Client: My target is the flagellar protein FlgN from Bdellovibrionales: MTRIVQLLQQKNHYLEKFFSLNESELLGFKQGRFDSLEYFYQTREKILEQLRYIDGQLAKTQEDLPIEERPHRDIREEVMNHLAMKDQYVREILNQDLQILACIEEAKSAIIRELQEVRRSKRAVSGYKSKPMNHRLNEEA

My starting nanobody is: QVQLVESGGGLVQVGGSLRLSCVVSGSIFRINNVGWYRQAPGKRREMVADITNNGKTNYAGSVKGRFTISRDNAKKTSYLQMNNVKPEDTGVYYCRLYPSTDYWGQGTQVTVSS

Structure prediction before any mutation:
Amino acid sequence: MTRIVQLLQQKNHYLEKFFSLNESELLGFKQGRFDSLEYFYQTREKILEQLRYIDGQLAKTQEDLPIEERPHRDIREEVMNHLAMKDQYVREILNQDLQILACIEEAKSAIIRELQEVRRSKRAVSGYKSKPMNHRLNEEA
Amino acid sequence: QVQLVESGGGLVQVGGSLRLSCVVSGSIFRINNVGWYRQAPGKRREMVADITNNGKTNYAGSVKGRFTISRDNAKKTSYLQMNNVKPEDTGVYYCRLYPSTDYWGQGTQVTVSS
């Protein structure tokens, strides 16, 4: 039972690392800065690997738990507290990920709008100088 | 990096009051428990009070009824209100953020004089 508490505590530690990385990087993303995006995702993947390993160890430990090690009330409460903390971290991280995705989509949309503006300007200049022969030709340019 | 900064320490007369503050620089404050600890010269660091992320409080017997711990999640700050202070309350007071992490502040000195 002590091993389960230790594993849950370790899981919450890595969830904190994930949350703190997201919080730190999200400040830059909201300002339209994505310089460290590859490093950000690489670091997140390393944390996720540790979380998957810990989850595997939790599942294995729960299968092997002897009946005589049924938790004392204090230990049961400690487990429940760590589980509640885990749930809160998961909810907060999901909210962060939604914000991160929104920042990325906004940046992508801004680039697309800039490209469309260049295309419209190119068509307008072409139409002014050479008088368009048909609308289709300008769209393919 | 998350940082914890204590303030509000100083000189206080026996029987007086003092309010300590611990400001945390990250939103993990809201998710974790806050503990206040103290260390007198030549003694081991001891727990004074803690408050869970749900607001449940626990006090050492030596301060029960005299000290009050609180937290303000919007300000990412914990307070330790010290009333009716005694000479044995003298020491360096630290705040701690746990259990998903184990971050400590640098401490603030409290000196109780007669």
């Amino acid at each position: 039972m002590t091993r389960i508490v230790q594993l849950l505590q370790q899981k919450n530690h890595y969830l904190e690392k994930f949350f703190s990385l997201n919080e730190s990087e999200l400040l830059g993303f909201k300002q339209g800065r994505f310089d460290s995006l590859e490093y950000f995702y690489q670091t997140r993947e390393k944390i996720l690997e540790q979380l998957r390993y810990i989850d595997g160890q939790l599942a294995k430990t729960q299968e092997d738990l002897p009946i005589e090690e049924r938790p004392h009330r204090d230990i049961r409460e400690e487990v429940m507290n760590h589980l509640a903390m885990k749930d809160q971290y998961v909810r907060e991280i999901l909210n962060q990920d939604l914000q991160i995705l929104a920042c990325i989509e906004e940046a992508k949309s801004a680039i697309i709008r800039e490209l469309q503006e260049v295309r419209r300007s190119k068509r307008a200049v072409s139409g002014y100088k050479s008088k368009p022969m048909n609308h289709r030709l300008n769209e393919e340019a | 990096q998350v940082q914890l900064v204590e303030s509000g320490g100083g000189l206080v007369q026996v029987g007086g009051s003092l309010r300590l503050s611990c400001v945390v620089s990250g939103s993990i404050f809201r998710i974790n428990n806050v503990g206040w600890y103290r260390q007198a010269p030549g003694k081991r660091r001891e727990m004074v009070a803690d408050i869970t992320n749900n607001g449940k409080t626990n006090y050492a017997g030596s301060v029960k009824g005299r000290f009050t711990i609180s937290r303000d999640n919007a300000k990412k700050t914990s307070y330790l209100q010290m009333n009716n202070v005694k000479p044995e309350d003298t020491g360096v007071y630290y705040c701690r953020l746990y259990p998903s992490t184990d971050y400590w502040g640098q401490g603030t000195q409290v000196t109780v004089s007669s």

Where does it sit?

Consultant: On a helical surface that includes target Asn12, His13, Glu16, Phe19, Met85 and Tyr89. Numbering is sequential along each chain, with no antibody scheme. All structures and outcomes here are computed, not measured.

Client: Before I order p.Ser100Asp + p.Tyr103Asp, does it hurt binding?

Consultant: Yes, predicted binding suffers badly. In CDR3, Ser100 packs against target Asn12 and Tyr89 and hydrogen-bonds to Tyr89 and His13, while Tyr103 grazes Glu16. The candidate has no reliable placement, perhaps because that glutamate repels the new acids.

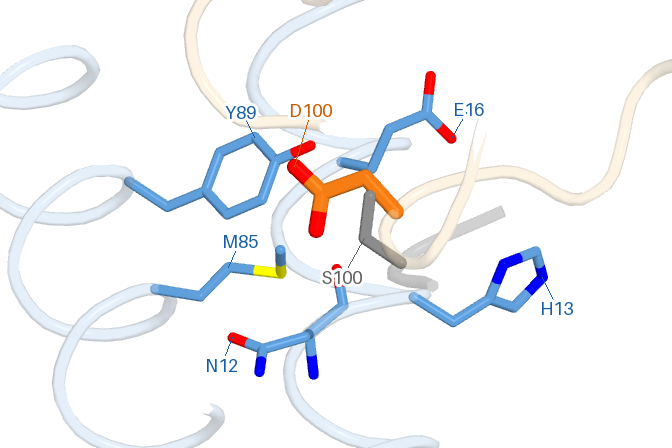
Here p.Ser100Asp is overlaid on the earlier pose near target Asn12 and Tyr89, with the old side chain gray, the new orange and the target blue. Throughout, dashed lines are the polar contacts of just the one model drawn; the text counts only contacts that most of the models share.

Client: What's the likely effect of p.Pro99Ser + p.Thr101Ser?

Consultant: Likely a loss in binding. Both new CDR3 serines hydrogen-bond to target Glu16, but Pro99's packing against His82 and Met85 goes, as do Ser100's bonds to His13 and Tyr89. The new bonds apparently don't compensate.

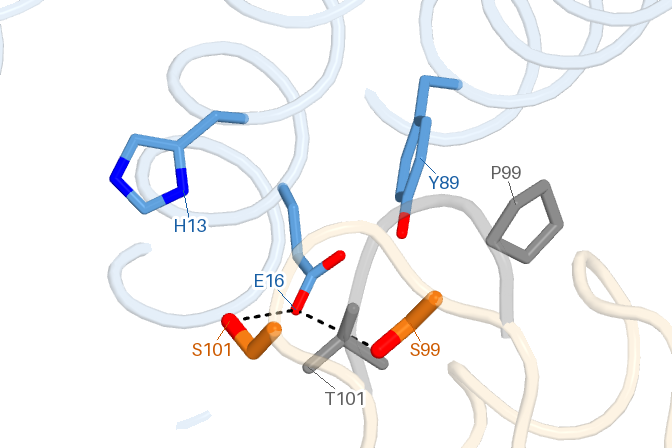
The old binder is overlaid on the p.Pro99Ser + p.Thr101Ser pose, near target His13, Glu16 and Tyr89.

Client: Rate p.Asn32Lys + p.Thr52Lys.

Consultant: Beneficial, most likely, so it becomes the current lead. CDR1 position 32 trades a hydrogen bond to target Tyr89 for a salt bridge with Glu16, and Lys52 in CDR2 newly brushes Asn81. Binder Thr101 also bonds to Glu16. Engaging that acid may outweigh some lost packing.

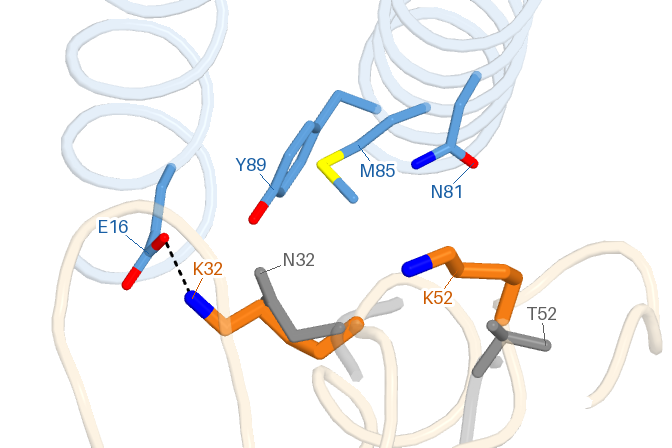
This shows p.Asn32Lys + p.Thr52Lys with target Glu16, Asn81 and Tyr89.

Client: What's the verdict on p.Lys52Thr + p.Pro99Val?

Consultant: Unfavourable, with weaker predicted binding. Threonine still skims target Asn81, and valine rests on Met85 as proline does, so the contacts don't explain the drop.

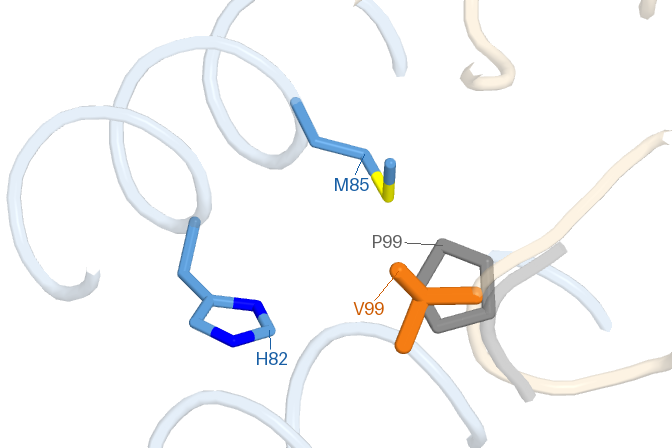
This shows p.Pro99Val beside target His82 and Met85.

Client: Would p.Asn33Asp + p.Pro99Gly hurt?

Consultant: Yes, binding is expected to suffer. CDR1 position 33 only grazes target Met85 either way. Glycine gives up proline's packing there, and binder Ile31 loses its contact with Phe19. I can't separate the two mutations' effects.

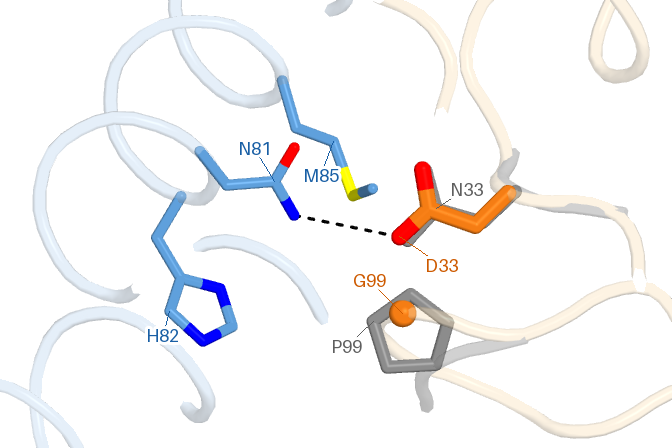
Here are p.Asn33Asp + p.Pro99Gly with target Asn81, His82 and Met85.

Client: What should I expect from p.Tyr98Asp + p.Pro99Lys?

Consultant: Likely a large loss. In CDR3, Asp98 presses on target Met85, which tyrosine only skims, while Lys99 leaves Met85 and merely brushes Gln9 and Glu78. A charged group is plausibly a poor substitute for proline against methionine.

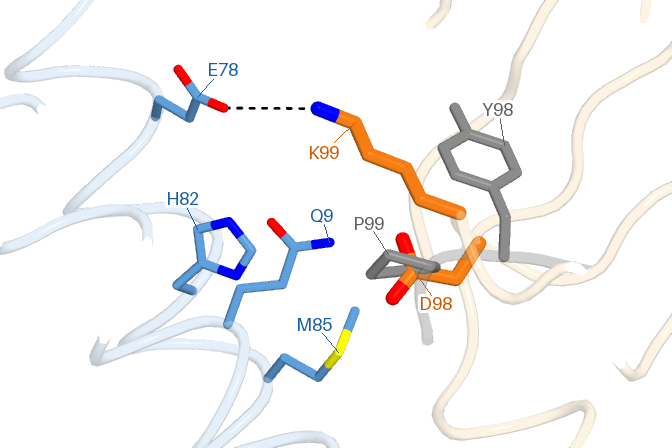
Here are p.Tyr98Asp + p.Pro99Lys with target Gln9, Glu78 and Met85.

Client: How do you rate p.Ile31Leu + p.Pro99Arg + p.Ser100Arg?

Consultant: Very harmful, most likely. In the current lead, CDR1's Ile31 lies against target Phe19, Gln88, Tyr89 and Glu92, Pro99 against Met85, and Ser100 against His13. No dependable pose emerges, possibly because two arginines crowd CDR3.

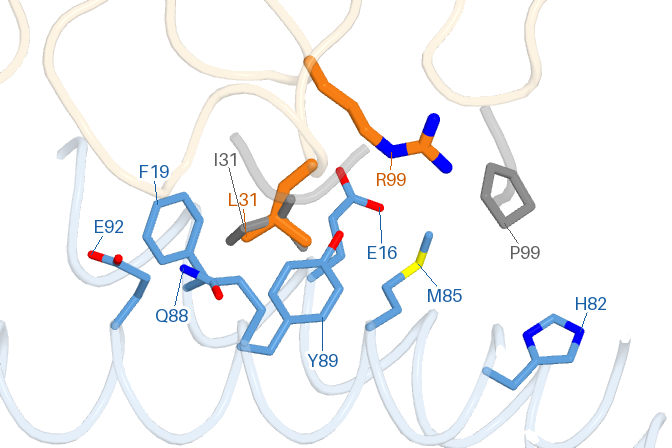
This shows p.Ile31Leu + p.Pro99Arg with target Phe19, Met85 and Tyr89.

Client: Your verdict on p.Lys32Asn + p.Asn54Thr + p.Pro99Gly?

Consultant: Favourable: predicted binding improves, and this becomes the current lead, with Lys52 retained. Asn32 gives up the salt bridge to target Glu16 and recovers its bond to Tyr89. CDR2 position 54 makes no lasting contact either way. Gly99 sheds its packing on Met85, but Ser100 gains a backbone bond to Gln9 and packs against Asn12. Glycine may let the loop settle differently, though its earlier loss alongside Asp33 suggests context matters.

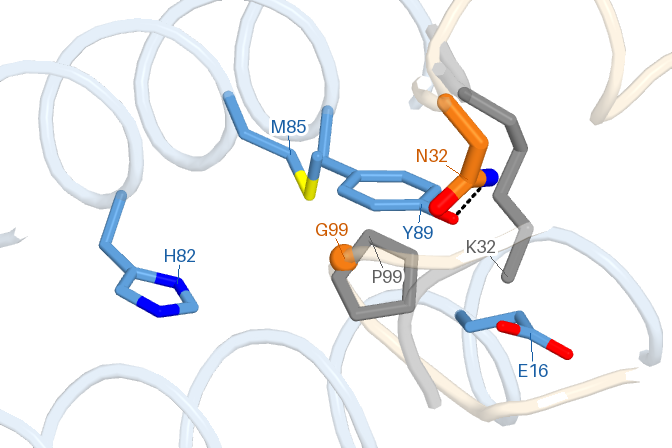
This shows p.Lys32Asn + p.Pro99Gly with target Glu16, Met85 and Tyr89.

Client: Before I order p.Thr101Pro + p.Tyr103Ala, would binding suffer?

Consultant: Yes, severely, by prediction. Thr101 now hydrogen-bonds to target His13 and Glu16, and Tyr103 both bonds to and packs against Glu16. Neither replacement has a hydroxyl, which may be why the candidate finds no convincing position.

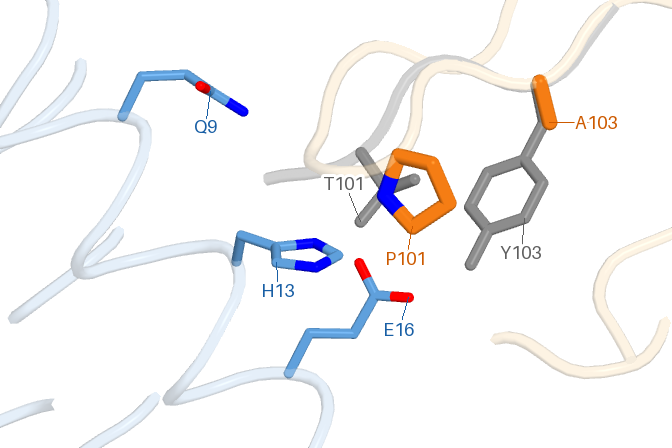
Here p.Thr101Pro + p.Tyr103Ala is overlaid on the lead's pose near target His13 and Glu16.

Client: What's the likely effect of p.Lys56Arg + p.Ser100Glu?

Consultant: Likely a steep loss. Lys56 in CDR2 forms a salt bridge with target Glu77, and Ser100's hydroxyl bonds to Glu16 and Tyr89. The new pose is too uncertain to read. Arginine preserves the charge, so I suspect the longer, acidic Glu100 beside target Glu16.

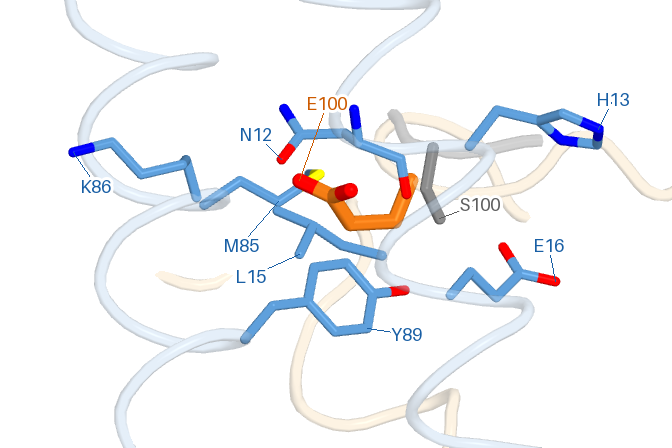
Here p.Ser100Glu is overlaid on the lead's pose near target Asn12, Glu16 and Tyr89.

Client: Rate p.Thr101Ile + p.Tyr103Pro.

Consultant: Strongly harmful, most likely, with no trustworthy pose. Isoleucine branches like threonine but cannot make its side-chain bonds to target His13 and Glu16. Proline removes tyrosine's bond to Glu16 and may distort the loop.

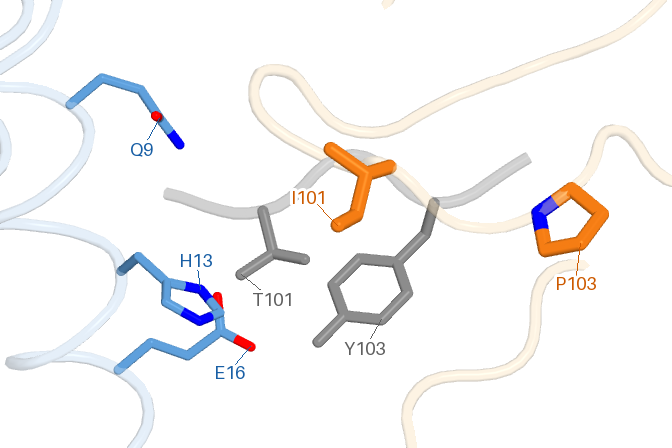
Here p.Thr101Ile + p.Tyr103Pro is overlaid on the lead's pose near target His13 and Glu16.

Client: What's the verdict on p.Arg30Lys + p.Thr101Leu + p.Tyr103Asn?

Consultant: Unfavourable, with much weaker predicted binding. Despite its charge, Lys30 in CDR1 loses arginine's salt bridge with target Glu92. Leu101 leans on His13 without threonine's hydrogen bonds, and Asn103 lets go of Glu16. Binder Lys56 also loses its bridge to Glu77. The added packing seems a poor exchange.

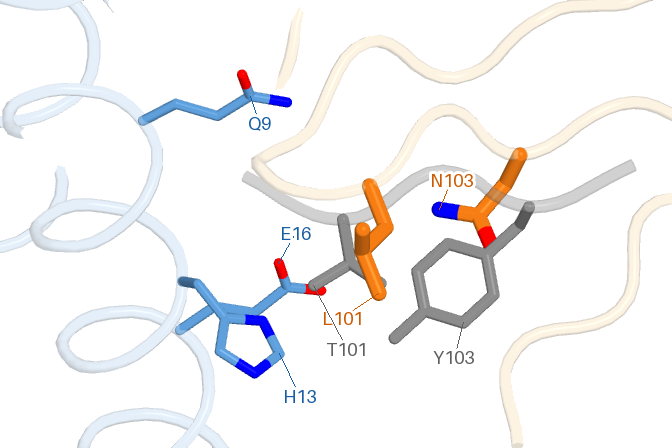
This shows p.Thr101Leu + p.Tyr103Asn with target Gln9, His13 and Glu16.

Client: Does p.Ser100Leu + p.Tyr103Leu hurt?

Consultant: Yes, modelled binding falls sharply, and no pose is credible. The leucines remove two hydroxyls that bond to target Glu16, one also reaching Tyr89. Greasy side chains probably leave those polar groups short of partners.

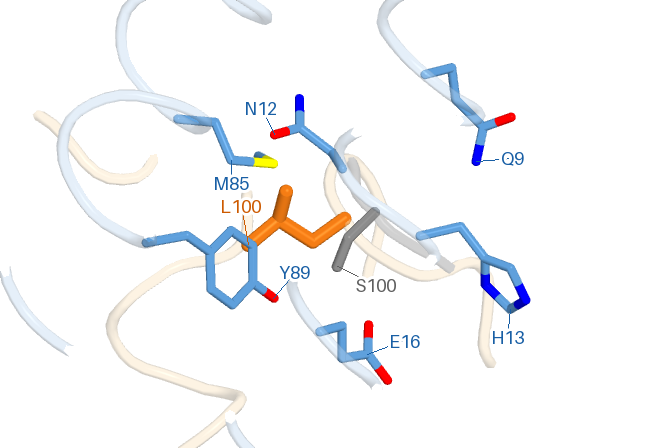
Here p.Ser100Leu is overlaid on the lead's pose near target Asn12, Glu16 and Tyr89.

Client: What would p.Ile31Leu + p.Thr101Ser do?

Consultant: Likely a gain in binding, making it the current lead. Leu31 keeps isoleucine's packing against target Gln88 and Tyr89 and adds Phe19. Ser101 keeps the bonds to His13 and Glu16 and adds a backbone bond to Glu16. The backbones of binder Gly99 and Ser100 gain bonds to target Gln9 and His13, respectively. Both mutations appear in earlier losing candidates, so their companions probably matter.

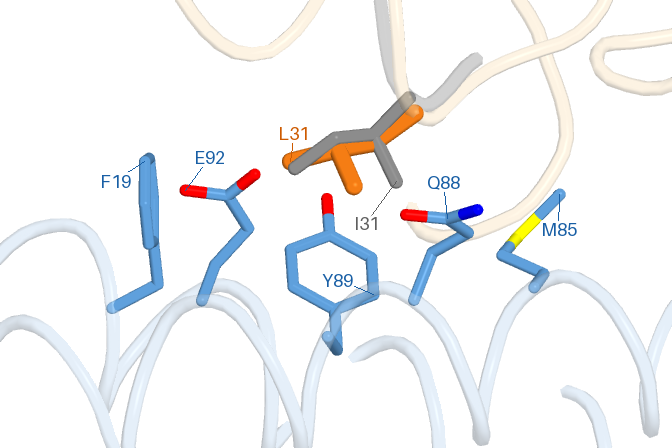
This shows p.Ile31Leu with target Phe19, Gln88 and Tyr89.

Client: How would you rate p.Asn33Tyr + p.Asn53Gln + p.Gly99Thr?

Consultant: Very harmful, most likely. Asn33 and CDR2's Asn53 both hydrogen-bond to target Asn81, and Gly99's backbone bonds to Gln9. All three replacements are larger and may spoil that fit, but the placement is too doubtful to tell.

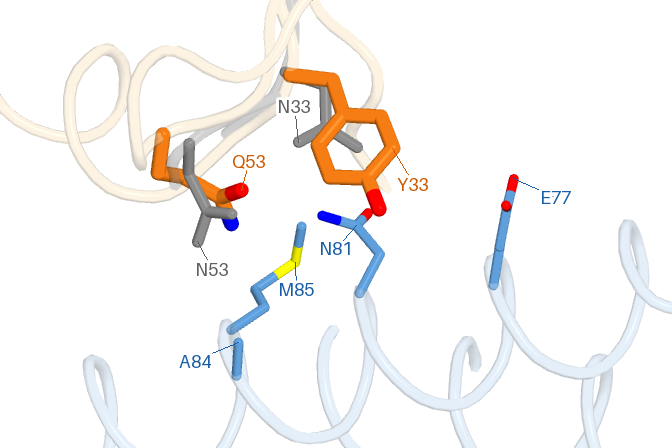
Here p.Asn33Tyr + p.Asn53Gln is overlaid on the lead's pose near target Asn81 and Met85.

Client: And the verdict on p.Leu31Val + p.Ser100Val?

Consultant: Unfavourable, with far weaker predicted binding and no reliable pose. Valine may be too short to match Leu31's reach across target Phe19, Gln88 and Tyr89. At 100, it lacks the hydroxyl that bonds to target Glu16 and Tyr89.

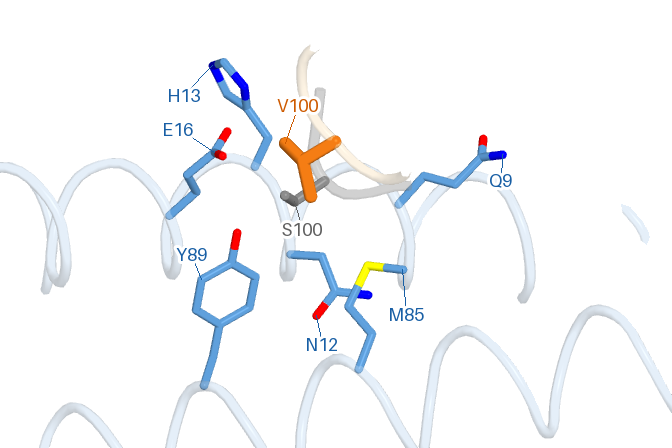
This shows p.Ser100Val with target Asn12, Glu16 and Tyr89.

Client: Before I order p.Tyr98Phe + p.Gly99Asp + p.Ser101Leu, does it hurt?

Consultant: Yes, binding is predicted to suffer greatly, and the pose is unresolved. Tyr98 only grazes target Met85, so I suspect the others more. Aspartate adds bulk and charge where Gly99 approaches target Gln9, and leucine removes Ser101's hydroxyl beside His13 and Glu16.

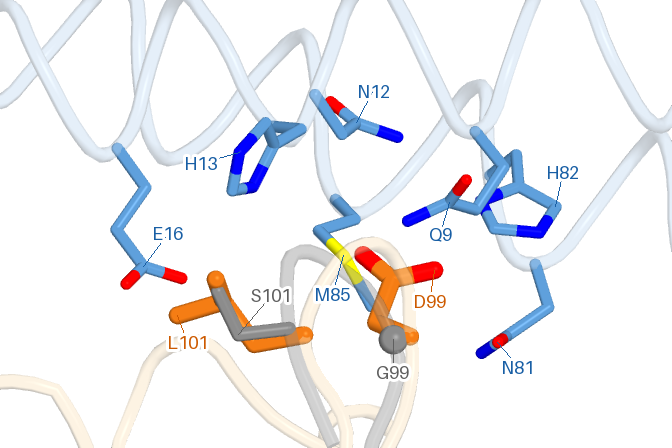
Here p.Gly99Asp + p.Ser101Leu is overlaid on the lead's pose near target Gln9, His13 and Glu16.

Client: Which design comes out best?

Consultant: The one carrying p.Ile31Leu + p.Thr52Lys + p.Asn54Thr + p.Pro99Gly + p.Thr101Ser. It is predicted to bind far better than the start, with a confidently modelled interface.

Its sequence is: QVQLVESGGGLVQVGGSLRLSCVVSGSIFRLNNVGWYRQAPGKRREMVADIKNTGKTNYAGSVKGRFTISRDNAKKTSYLQMNNVKPEDTGVYYCRLYGSSDYWGQGTQVTVSS

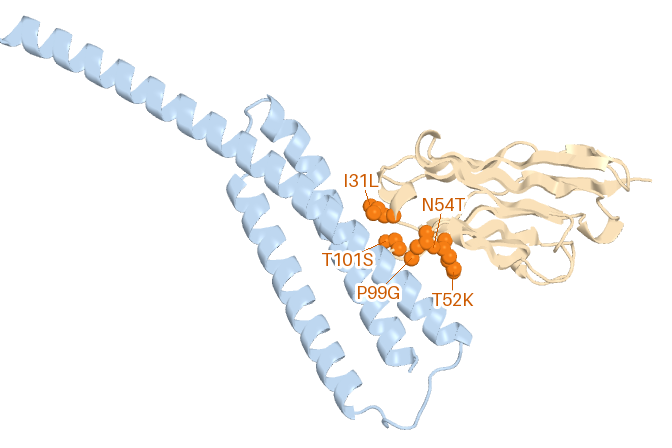
The whole final complex shows the target pale blue, the binder pale orange and the changed side chains as orange spheres.

Client: So what does this target want from a binder?

Consultant: The predictions favour a compact, polar CDR3: Gly99, Ser100 and a small hydroxyl-bearing residue at 101, bonding to target Gln9, His13, Glu16 and Tyr89. In CDR1, they favour hydrophobic Ile28 and Leu31 against target Phe19, with Ser27 bonding to Glu23 and Asn32 to Tyr89. Binder Asn33 and Asn53 hold target Asn81, while Arg30 and Lys56 pair with target Glu92 and Glu77.

They disfavour charged residues at binder positions 99 and 100, and hydrophobic ones at 100 and 101. I would also keep Tyr103: it isn't among the final design's main contacts, but every candidate replacing it fares much worse. Since these mutations all come in combinations, the preference at any single position remains an inference.